The target is a putative nucleic acid-binding protein from Acidobacteriaceae, and the sequence shown may represent just one of its domains. The site is a largely helical surface with a short connecting loop, and the binder is a 114-residue nanobody (VHH). All structures and outcomes here are computed rather than measured, so every statement about binding is a prediction drawn from a model of the interface.

Target sequence: MQLAFWDSSSLVPLCVRQQPSKTVRELTLQYGLVVWWSTPAEMRAAFARLLRMGELTEIEHLGARQALDQLRLSWRELQPTEPLRAQAEALIDRFPLKAADALQLAAALAWCMDRPTHRPFISGDKQLISAASQLGFHAILS

Starting nanobody: QVQLVESGGGLVQVGGSLRLSCVVSGSFFSKSIIGWYRQAPGKRREMVADIESNGSTDYAGSVKGRFTISRDNAKKTSYLQMNNVKPEDTGVYYCRLWFSGQYWGQGTQVTVSS

Computed backbone of the complex, before any changes:
């Protein structure tokens, strides 16, 4: 199975959407998960927000947390380092990115050792996809 | 918690028919997407058919017109009717349930012989 870097926005729908799109379902067959260290916390924050907004019931919120636990069993997780943080800072100077998104992208660059050509980057965020594409990733909007 | 058990696999002659079943334990069945997937030795797992909660179906081009997916919400069961089977239909067949996450069955072997 080929690996891809999945940012937090691409993973939340896998845990909360009752009927994800055919495209999303196919991506989960094609690509194994590489994620950033903070991704579980970001996803848990998204689940909590959806619950507070009334978009998840308590049972659906528990289900989303269980789905996250299942994804974690087999994903590869990039760990924080000083060079990764420095890279994220440089990316913020170059692209209109929030700090969290810049760290996602810096983790993807660490994963591919700064050689993004042919490396898939999956995100639901158009701005992050644009930045990943400009860096040379095979960017996939999910 | 949620468990999926496939059955009905086995040996079938080219041109023959076979019906696979996926029984789901747990809640959510009527609200879920159910899919059938297959994996031949040395190949990637590929989509065969899926059926959404509203009954809408989709099929891989290689099985369209020969296979039919269905669901029985009262029995919490999905069926894959395989007609006019071909050698390339050989593989392990898996069901997947999708509802706020995904769950897989253990698979059932289908072998098409001449």
């Amino acid at each position: 199975m080929q690996l891809a870097f999945w940012d937090s926005s691409s993973l939340v729908p896998l845990c909360v959407r009752q009927q994800p799109s055919k495209t999303v379902r196919e991506l989960t067959l094609q690509y194994g998960l590489v994620v950033w260290w903070s991704t579980p916390a970001e996803m848990r924050a998204a689940f909590a927000r959806l619950l507070r907004m009334g978009e998840l019931t308590e049972i659906e919120h528990l289900g989303a947390r269980q789905a996250l636990d299942q994804l974690r069993l087999s994903w590869r997780e990039l760990q924080p380092t000083e060079p990764l943080r420095a890279q994220a800072e440089a990316l913020i100077d170059r692209f209109p990115l929030k700090a969290a998104d810049a760290l996602q992208l810096a983790a993807a660059l660490a994963w591919c050792m700064d050689r993004p050509t042919h490396r898939p980057f999956i995100s639901g965020d158009k701005q992050l996809i644009s930045a990943a594409s400009q860096l040379g990733f095979h960017a996939i909007l999910s | 918690q949620v468990q999926l058990v496939e059955s009905g696999g086995g040996l079938v002659q080219v041109g023959g028919s076979l019906r696979l079943s996926c029984v789901v334990s747990g809640s959510f069945f009527s609200k879920s997407i159910i899919g059938w997937y297959r994996q031949a030795p040395g190949k990637r797992r590929e989509m065969v058919a899926d059926i959404e909660s509203n009954g809408s179906t989709d099929y891989a081009g290689s099985v369209k017109g020969r296979f039919t997916i269905s669901r029985d919400n009262a029995k919490k069961t999905s069926y894959l009717q395989m007609n006019n089977v071909k050698p390339e239909d050989t593989g392990v067949y898996y069901c997947r349930l999708w509802f706020s996450g995904q769950y897989w069955g253990q698979g059932t072997q289908v072998t098409v012989s001449s």

Residues are numbered sequentially along each chain, not by an antibody scheme. In the starting model, the binder's CDR3 lies against target L14 and the R17–P20 loop, while its CDR2 residues D50 and D58 form salt bridges with target R25 and K22, respectively. Binder R96 hydrogen-bonds to target T28, and framework residues Y37 and W104 rest on target L29. Each trial is compared with the parent sequence, meaning the best design up to that point.

## Trial 1: K31Y/S53A

K31Y/S53A is predicted to diminish binding. In the parent sequence, K31 of CDR1 only grazes target Q19, whereas S53 of CDR2 hydrogen-bonds to it. Alanine lacks the serine hydroxyl, and tyrosine puts a rigid ring in place of a flexible, charged chain. The variant has no reliable modeled pose, and the effects of the two replacements cannot be separated.

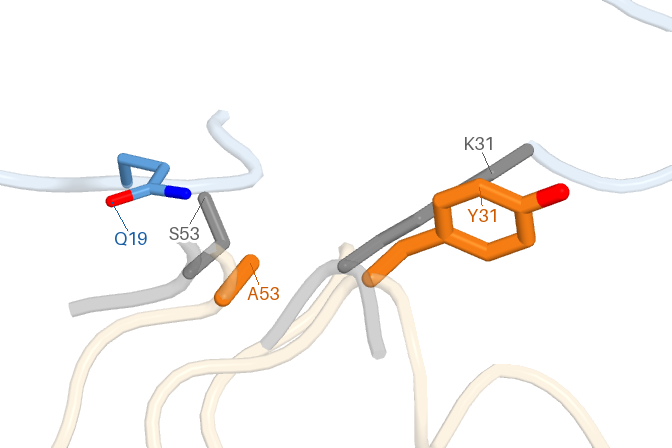
Binder replacements K31Y/S53A near target Q19, with old side chains in gray, new ones in orange and target residues in blue. Dashes in these pictures mark polar contacts in a single prediction; the discussion ignores those that don't recur across predictions.

## Trial 2: E52W

E52W underperforms in silico by a wide margin. Binder E52, in CDR2, makes only glancing contact with target Q19 and R25, and the tryptophan variant cannot be placed with confidence. A bulky indole may be hard to accommodate between these polar side chains.

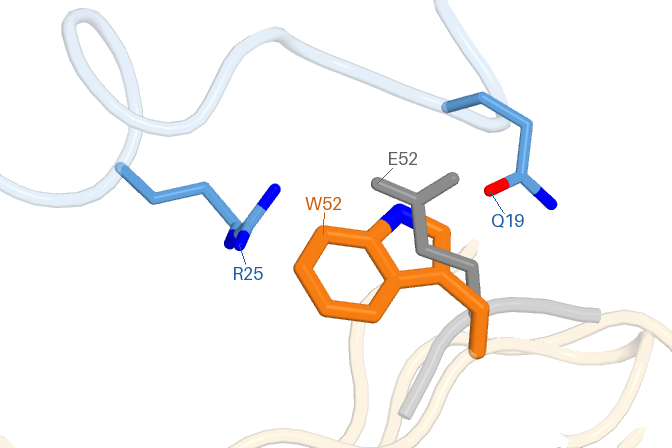
Binder replacement E52W with target Q19 and R25.

## Trial 3: W98Y

W98Y is predicted to diminish binding sharply. W98 of CDR3 packs against target L14, P20, R25 and T28, bridging the loop and the helices on either side of it. No dependable pose emerges with tyrosine. Its smaller ring probably cannot cover the same surface, which suggests that aromatic character alone is not enough.

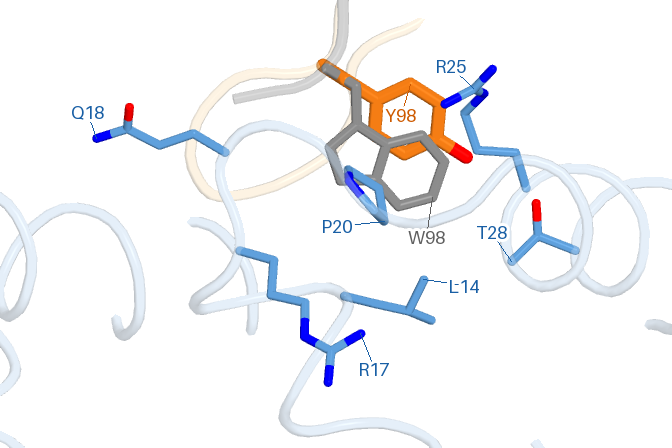
Binder replacement W98Y among target L14, R17, Q18, P20, R25 and T28.

## Trial 4: I33E/G101L

The pair I33E/G101L falls far below the parent sequence in silico. I33 of CDR1 packs against target Q19 and R25, and G101 of CDR3 forms a main-chain hydrogen bond with target L14. The replacements put a charge at a packing position and add bulk where the backbones meet. Either could explain why the variant's pose is uncertain.

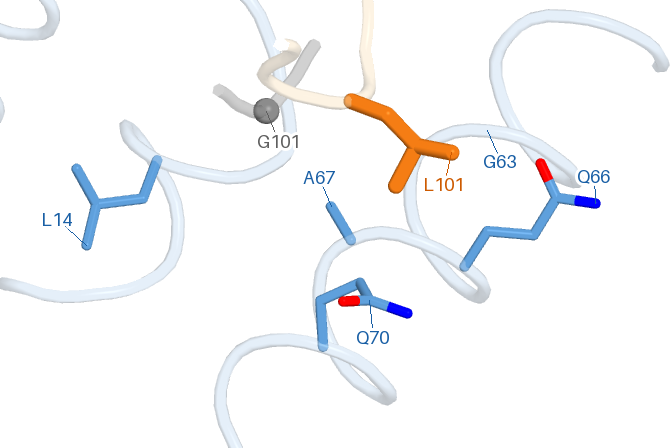
Binder replacement G101L with target L14, G63, Q66, A67 and Q70.

## Trial 5: G101N

G101N is predicted to diminish binding severely, again leaving no trustworthy pose. Here the glycine is changed alone, so the loss can be assigned to it. Having no side chain probably lets G101 bring its backbone close enough to bond with that of target L14. It may also permit a loop conformation that other residues adopt less readily.

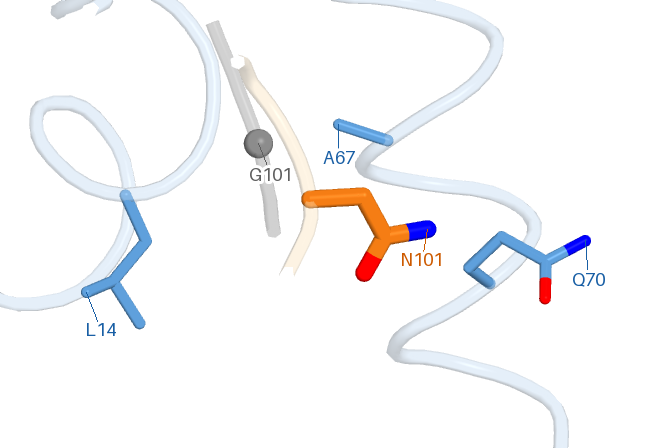
Binder replacement G101N with target L14, A67 and Q70.

## Trial 6: S100L

S100L leaves predicted binding essentially unchanged. S100 of CDR3 sits loosely beside target residues L14 through Q18, G63 and A67, whereas leucine packs against V16, Q18 and E60. There is evidently room for a larger side chain in the model, but this added packing brings no net gain. The starting design remains the parent sequence.

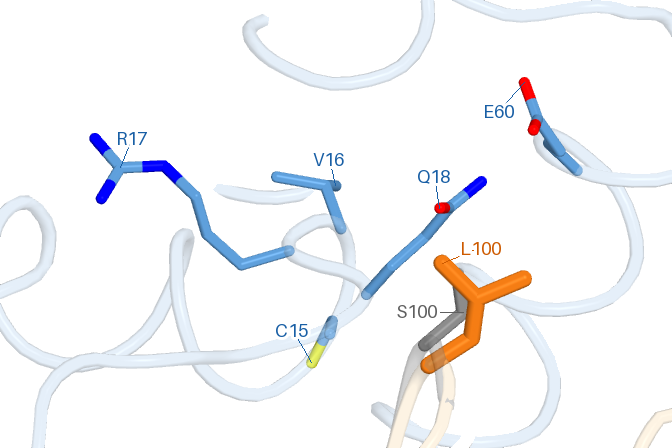
Binder replacement S100L with target C15, V16, R17, Q18 and E60.

## Trial 7: S100M

S100M is predicted to boost binding. Like leucine, methionine turns the loose contacts of serine into packing against target V16, Q18 and E60, but it also forms a main-chain hydrogen bond with R17. Elsewhere, binder R45 comes to rest on target L29. The unbranched, flexible side chain may fill the space while letting the backbone settle against the target loop. S100M is carried into the parent sequence.

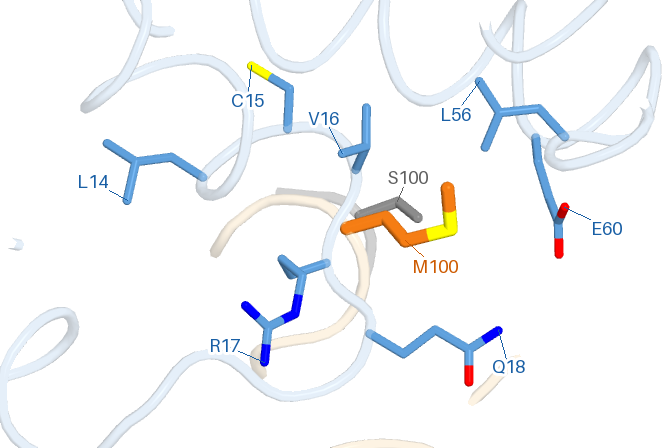
Binder replacement S100M with target L14 through Q18, L56 and E60.

## Trial 8: M100F

M100F underperforms the new parent sequence in silico. Phenylalanine packs against target V16, R17, Q18 and E60, but the main-chain hydrogen bond to R17 disappears. A new backbone hydrogen bond between binder K31 and target Q18 does not make up the difference. The rigid ring may hold CDR3 in a less favorable position, so shape appears to matter more than hydrophobic bulk.

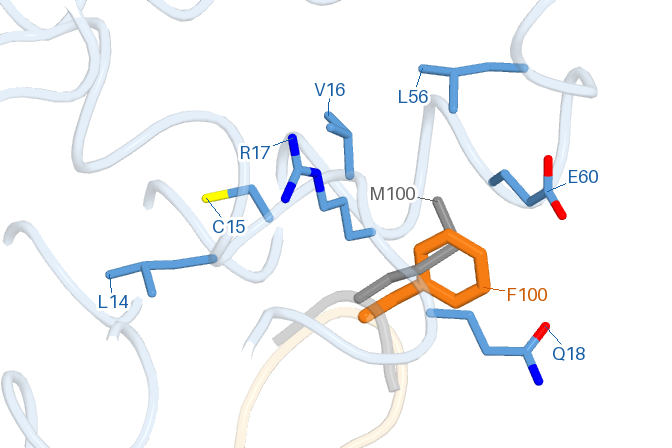
Binder replacement M100F with target L14 through Q18, L56 and E60.

## Trial 9: D50N/S53I

With D50N/S53I in CDR2, predicted binding diminishes. The neutral N50 loses the salt bridge to target R25 and keeps no stable contact with the target. I53 packs against target Q19 but gives up the backbone and side-chain hydrogen bonding of serine. Both replacements remove polar pairing, and either or both may be responsible.

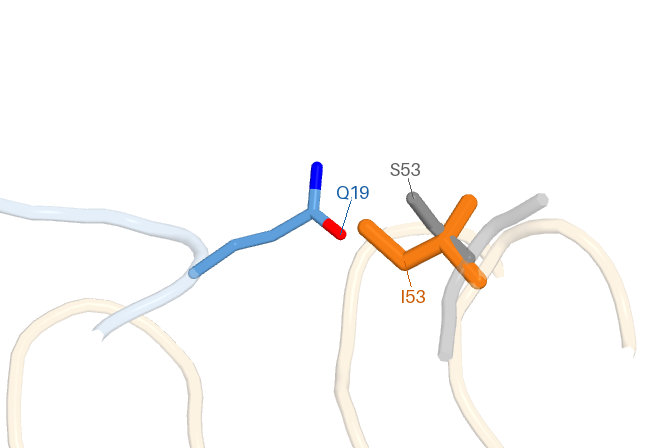
Binder replacement S53I beside target Q19.

## Trial 10: K31I

K31I underperforms markedly in silico. In CDR1, the lysine merely brushes target Q18 and Q19, and the isoleucine brushes only Q19. The salt bridge between binder E52 and target R25 is also lost. Such faint direct contacts do not explain so large an effect, which might instead involve the lost positive charge or the shape of CDR1.

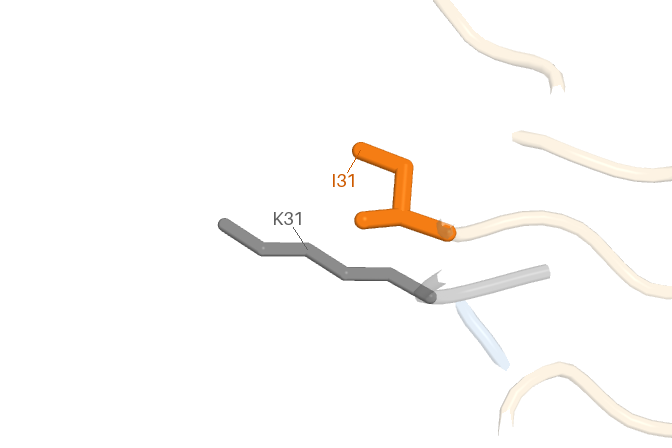
Binder replacement K31I, with no target residue near enough to be drawn.

## Trial 11: E52K

E52K outperforms the parent sequence in silico and is carried forward. By this stage E52 forms a salt bridge with target R25, whereas K52 makes only light contact with Q19. A hydrogen bond from binder S53 to target Q19 is lost as well, so the contacts do not account for the gain. The result does suggest that the E52 salt bridge is dispensable, making its loss an unlikely sole cause of the K31I outcome.

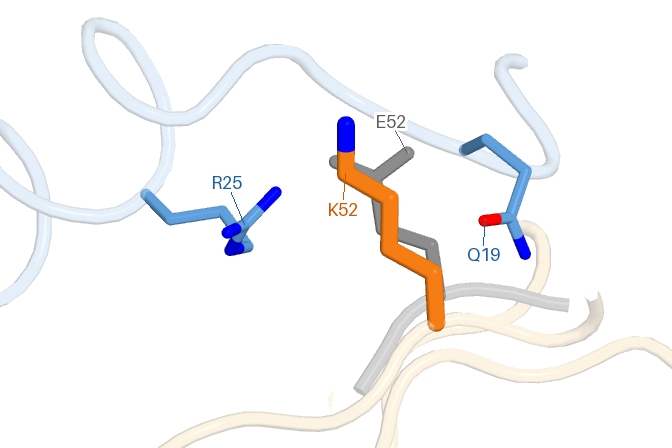
Binder replacement E52K with target Q19 and R25.

## Trial 12: K52Q/M100N

K52Q/M100N is predicted to diminish binding substantially. Q52 grazes target Q19 much as lysine does. N100, however, loses the packing against target V16, Q18 and E60 and the main-chain bond to R17, leaving loose contacts like those of the original serine. Binder S53 regains its hydrogen bond to target Q19 without rescuing the design. The contacts point to position 100, although a contribution from the lost charge at 52 cannot be excluded.

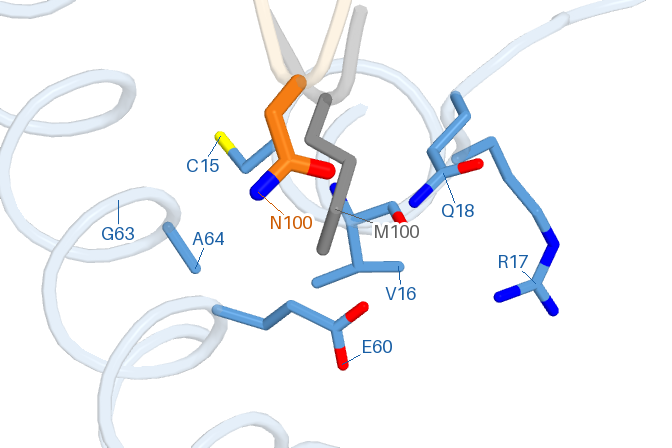
Binder replacement M100N with target C15 through Q18, E60, G63 and A64.

## Trial 13: G101S

G101S underperforms in silico. Serine only skims target L14 and A67, and the main-chain hydrogen bond that glycine makes with L14 is gone, although binder S53 again bonds to target Q19. The penalty is milder than that seen earlier with asparagine, but even a small side chain appears to disturb the close approach of the backbones.

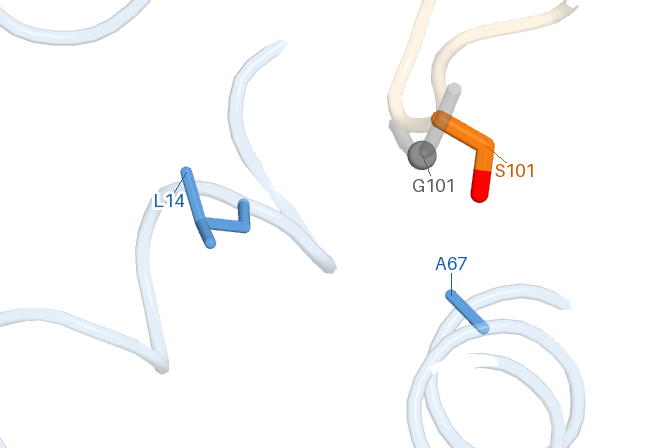
Binder replacement G101S with target L14 and A67.

## Trial 14: S32D/G101R

For S32D/G101R, the prediction is greatly diminished binding. S32 of CDR1 has only marginal contact with target Q19 in the parent sequence, while G101 bonds to the backbone of target L14. The variant yields no credible pose. Given the single replacements at 101, the long arginine is the likelier cause, but S32D is not tested alone.

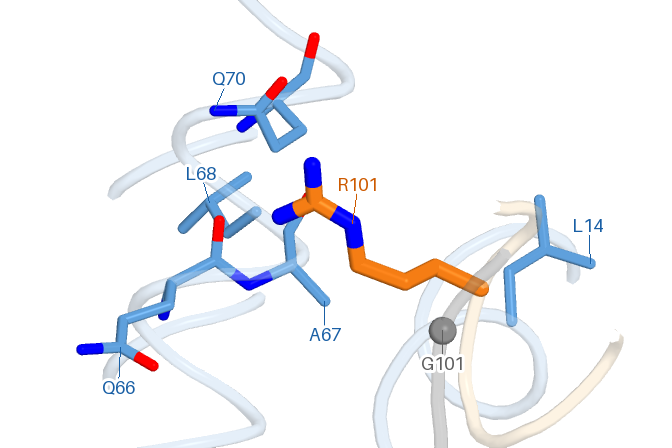
Binder replacement G101R, overlaid on the pose of the parent sequence, with target L14, Q66, A67, L68 and Q70.

## Trial 15: I33L/F99G

I33L/F99G is predicted to boost binding greatly and becomes the parent sequence. L33 keeps the packing of isoleucine against target Q19 and R25 and adds a main-chain hydrogen bond with Q18. In CDR3, G99 gives up the packing of phenylalanine on Q18 and only lightly touches R17 and Q18.

The surrounding contacts also shift. Binder S32 gains a hydrogen bond to target Q18, and S53 bonds to Q19 through both backbone and side-chain interactions. Meanwhile, binder K31 loses a backbone hydrogen bond to Q19, R45 leaves L29, and W98 no longer packs on T28. Removing the ring at 99 and the β-branch at 33 may let the target loop settle closer to CDR1, but neither replacement can be credited alone.

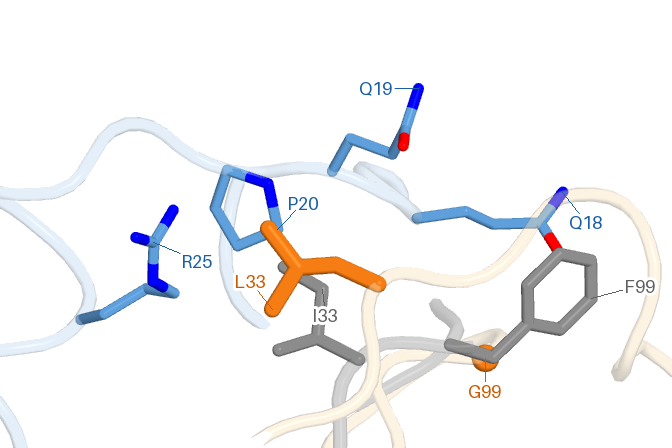
Binder replacements I33L/F99G with target Q18, Q19, P20 and R25.

## Trial 16: L33Q

L33Q performs about as well as the parent sequence in silico, and leucine is kept. Glutamine preserves both the main-chain hydrogen bond with target Q18 and the packing against Q19 and R25. In this background, position 33 seems to depend more on backbone placement and side-chain size than on strict hydrophobicity.

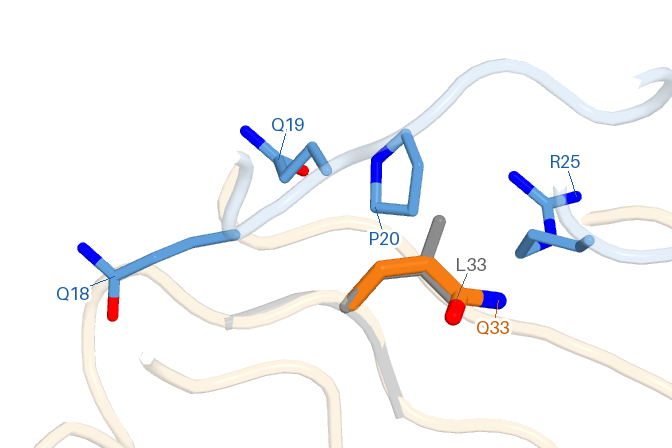
Binder replacement L33Q with target Q18, Q19, P20 and R25.

## Final design and target preferences

The best design overall comes from trial 15 and carries I33L/E52K/F99G/S100M. It far outperforms the starting nanobody in silico, and its interface is modeled with confidence.

Final nanobody: QVQLVESGGGLVQVGGSLRLSCVVSGSFFSKSLIGWYRQAPGKRREMVADIKSNGSTDYAGSVKGRFTISRDNAKKTSYLQMNNVKPEDTGVYYCRLWGMGQYWGQGTQVTVSS

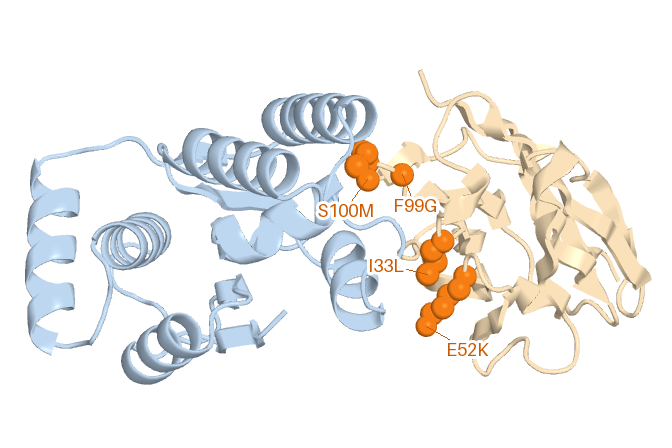
The final complex, with the target in pale blue, the binder in pale orange and the side chains that differ from the start as orange spheres.

The predictions favor a binder whose CDR3 fits closely against target L14 through P20. This calls for tryptophan at 98 to span L14, Q18, P20 and R25, flexible methionine at 100 to pack on V16, Q18, E60 and G63, and glycine at 101 to bond with the backbone of L14 and C15. Glycine at 99 is favored together with leucine at 33, where glutamine serves about equally well.

Around this core, the predictions favor lysine at binder position 31, which in the final model packs on target Q18 and forms a salt bridge with E60. Lysine is also preferred at 52, for reasons the contacts leave unclear. Binder S32 and S53 supply hydrogen bonds to target Q18 and Q19, and D50 pairs with R25. Further contacts in the final model, never varied in these trials, join binder D58 to target K22, R96 to R25 and T28, Y37 and W104 to L29, and F28 to I59.

The replacements to avoid, according to the predictions, are any side chain at 101, the smaller tyrosine ring at 98, a rigid aromatic or probably a short polar residue at 100, tryptophan at 52, isoleucine at 31, and the combined loss of polar pairing at 50 and 53.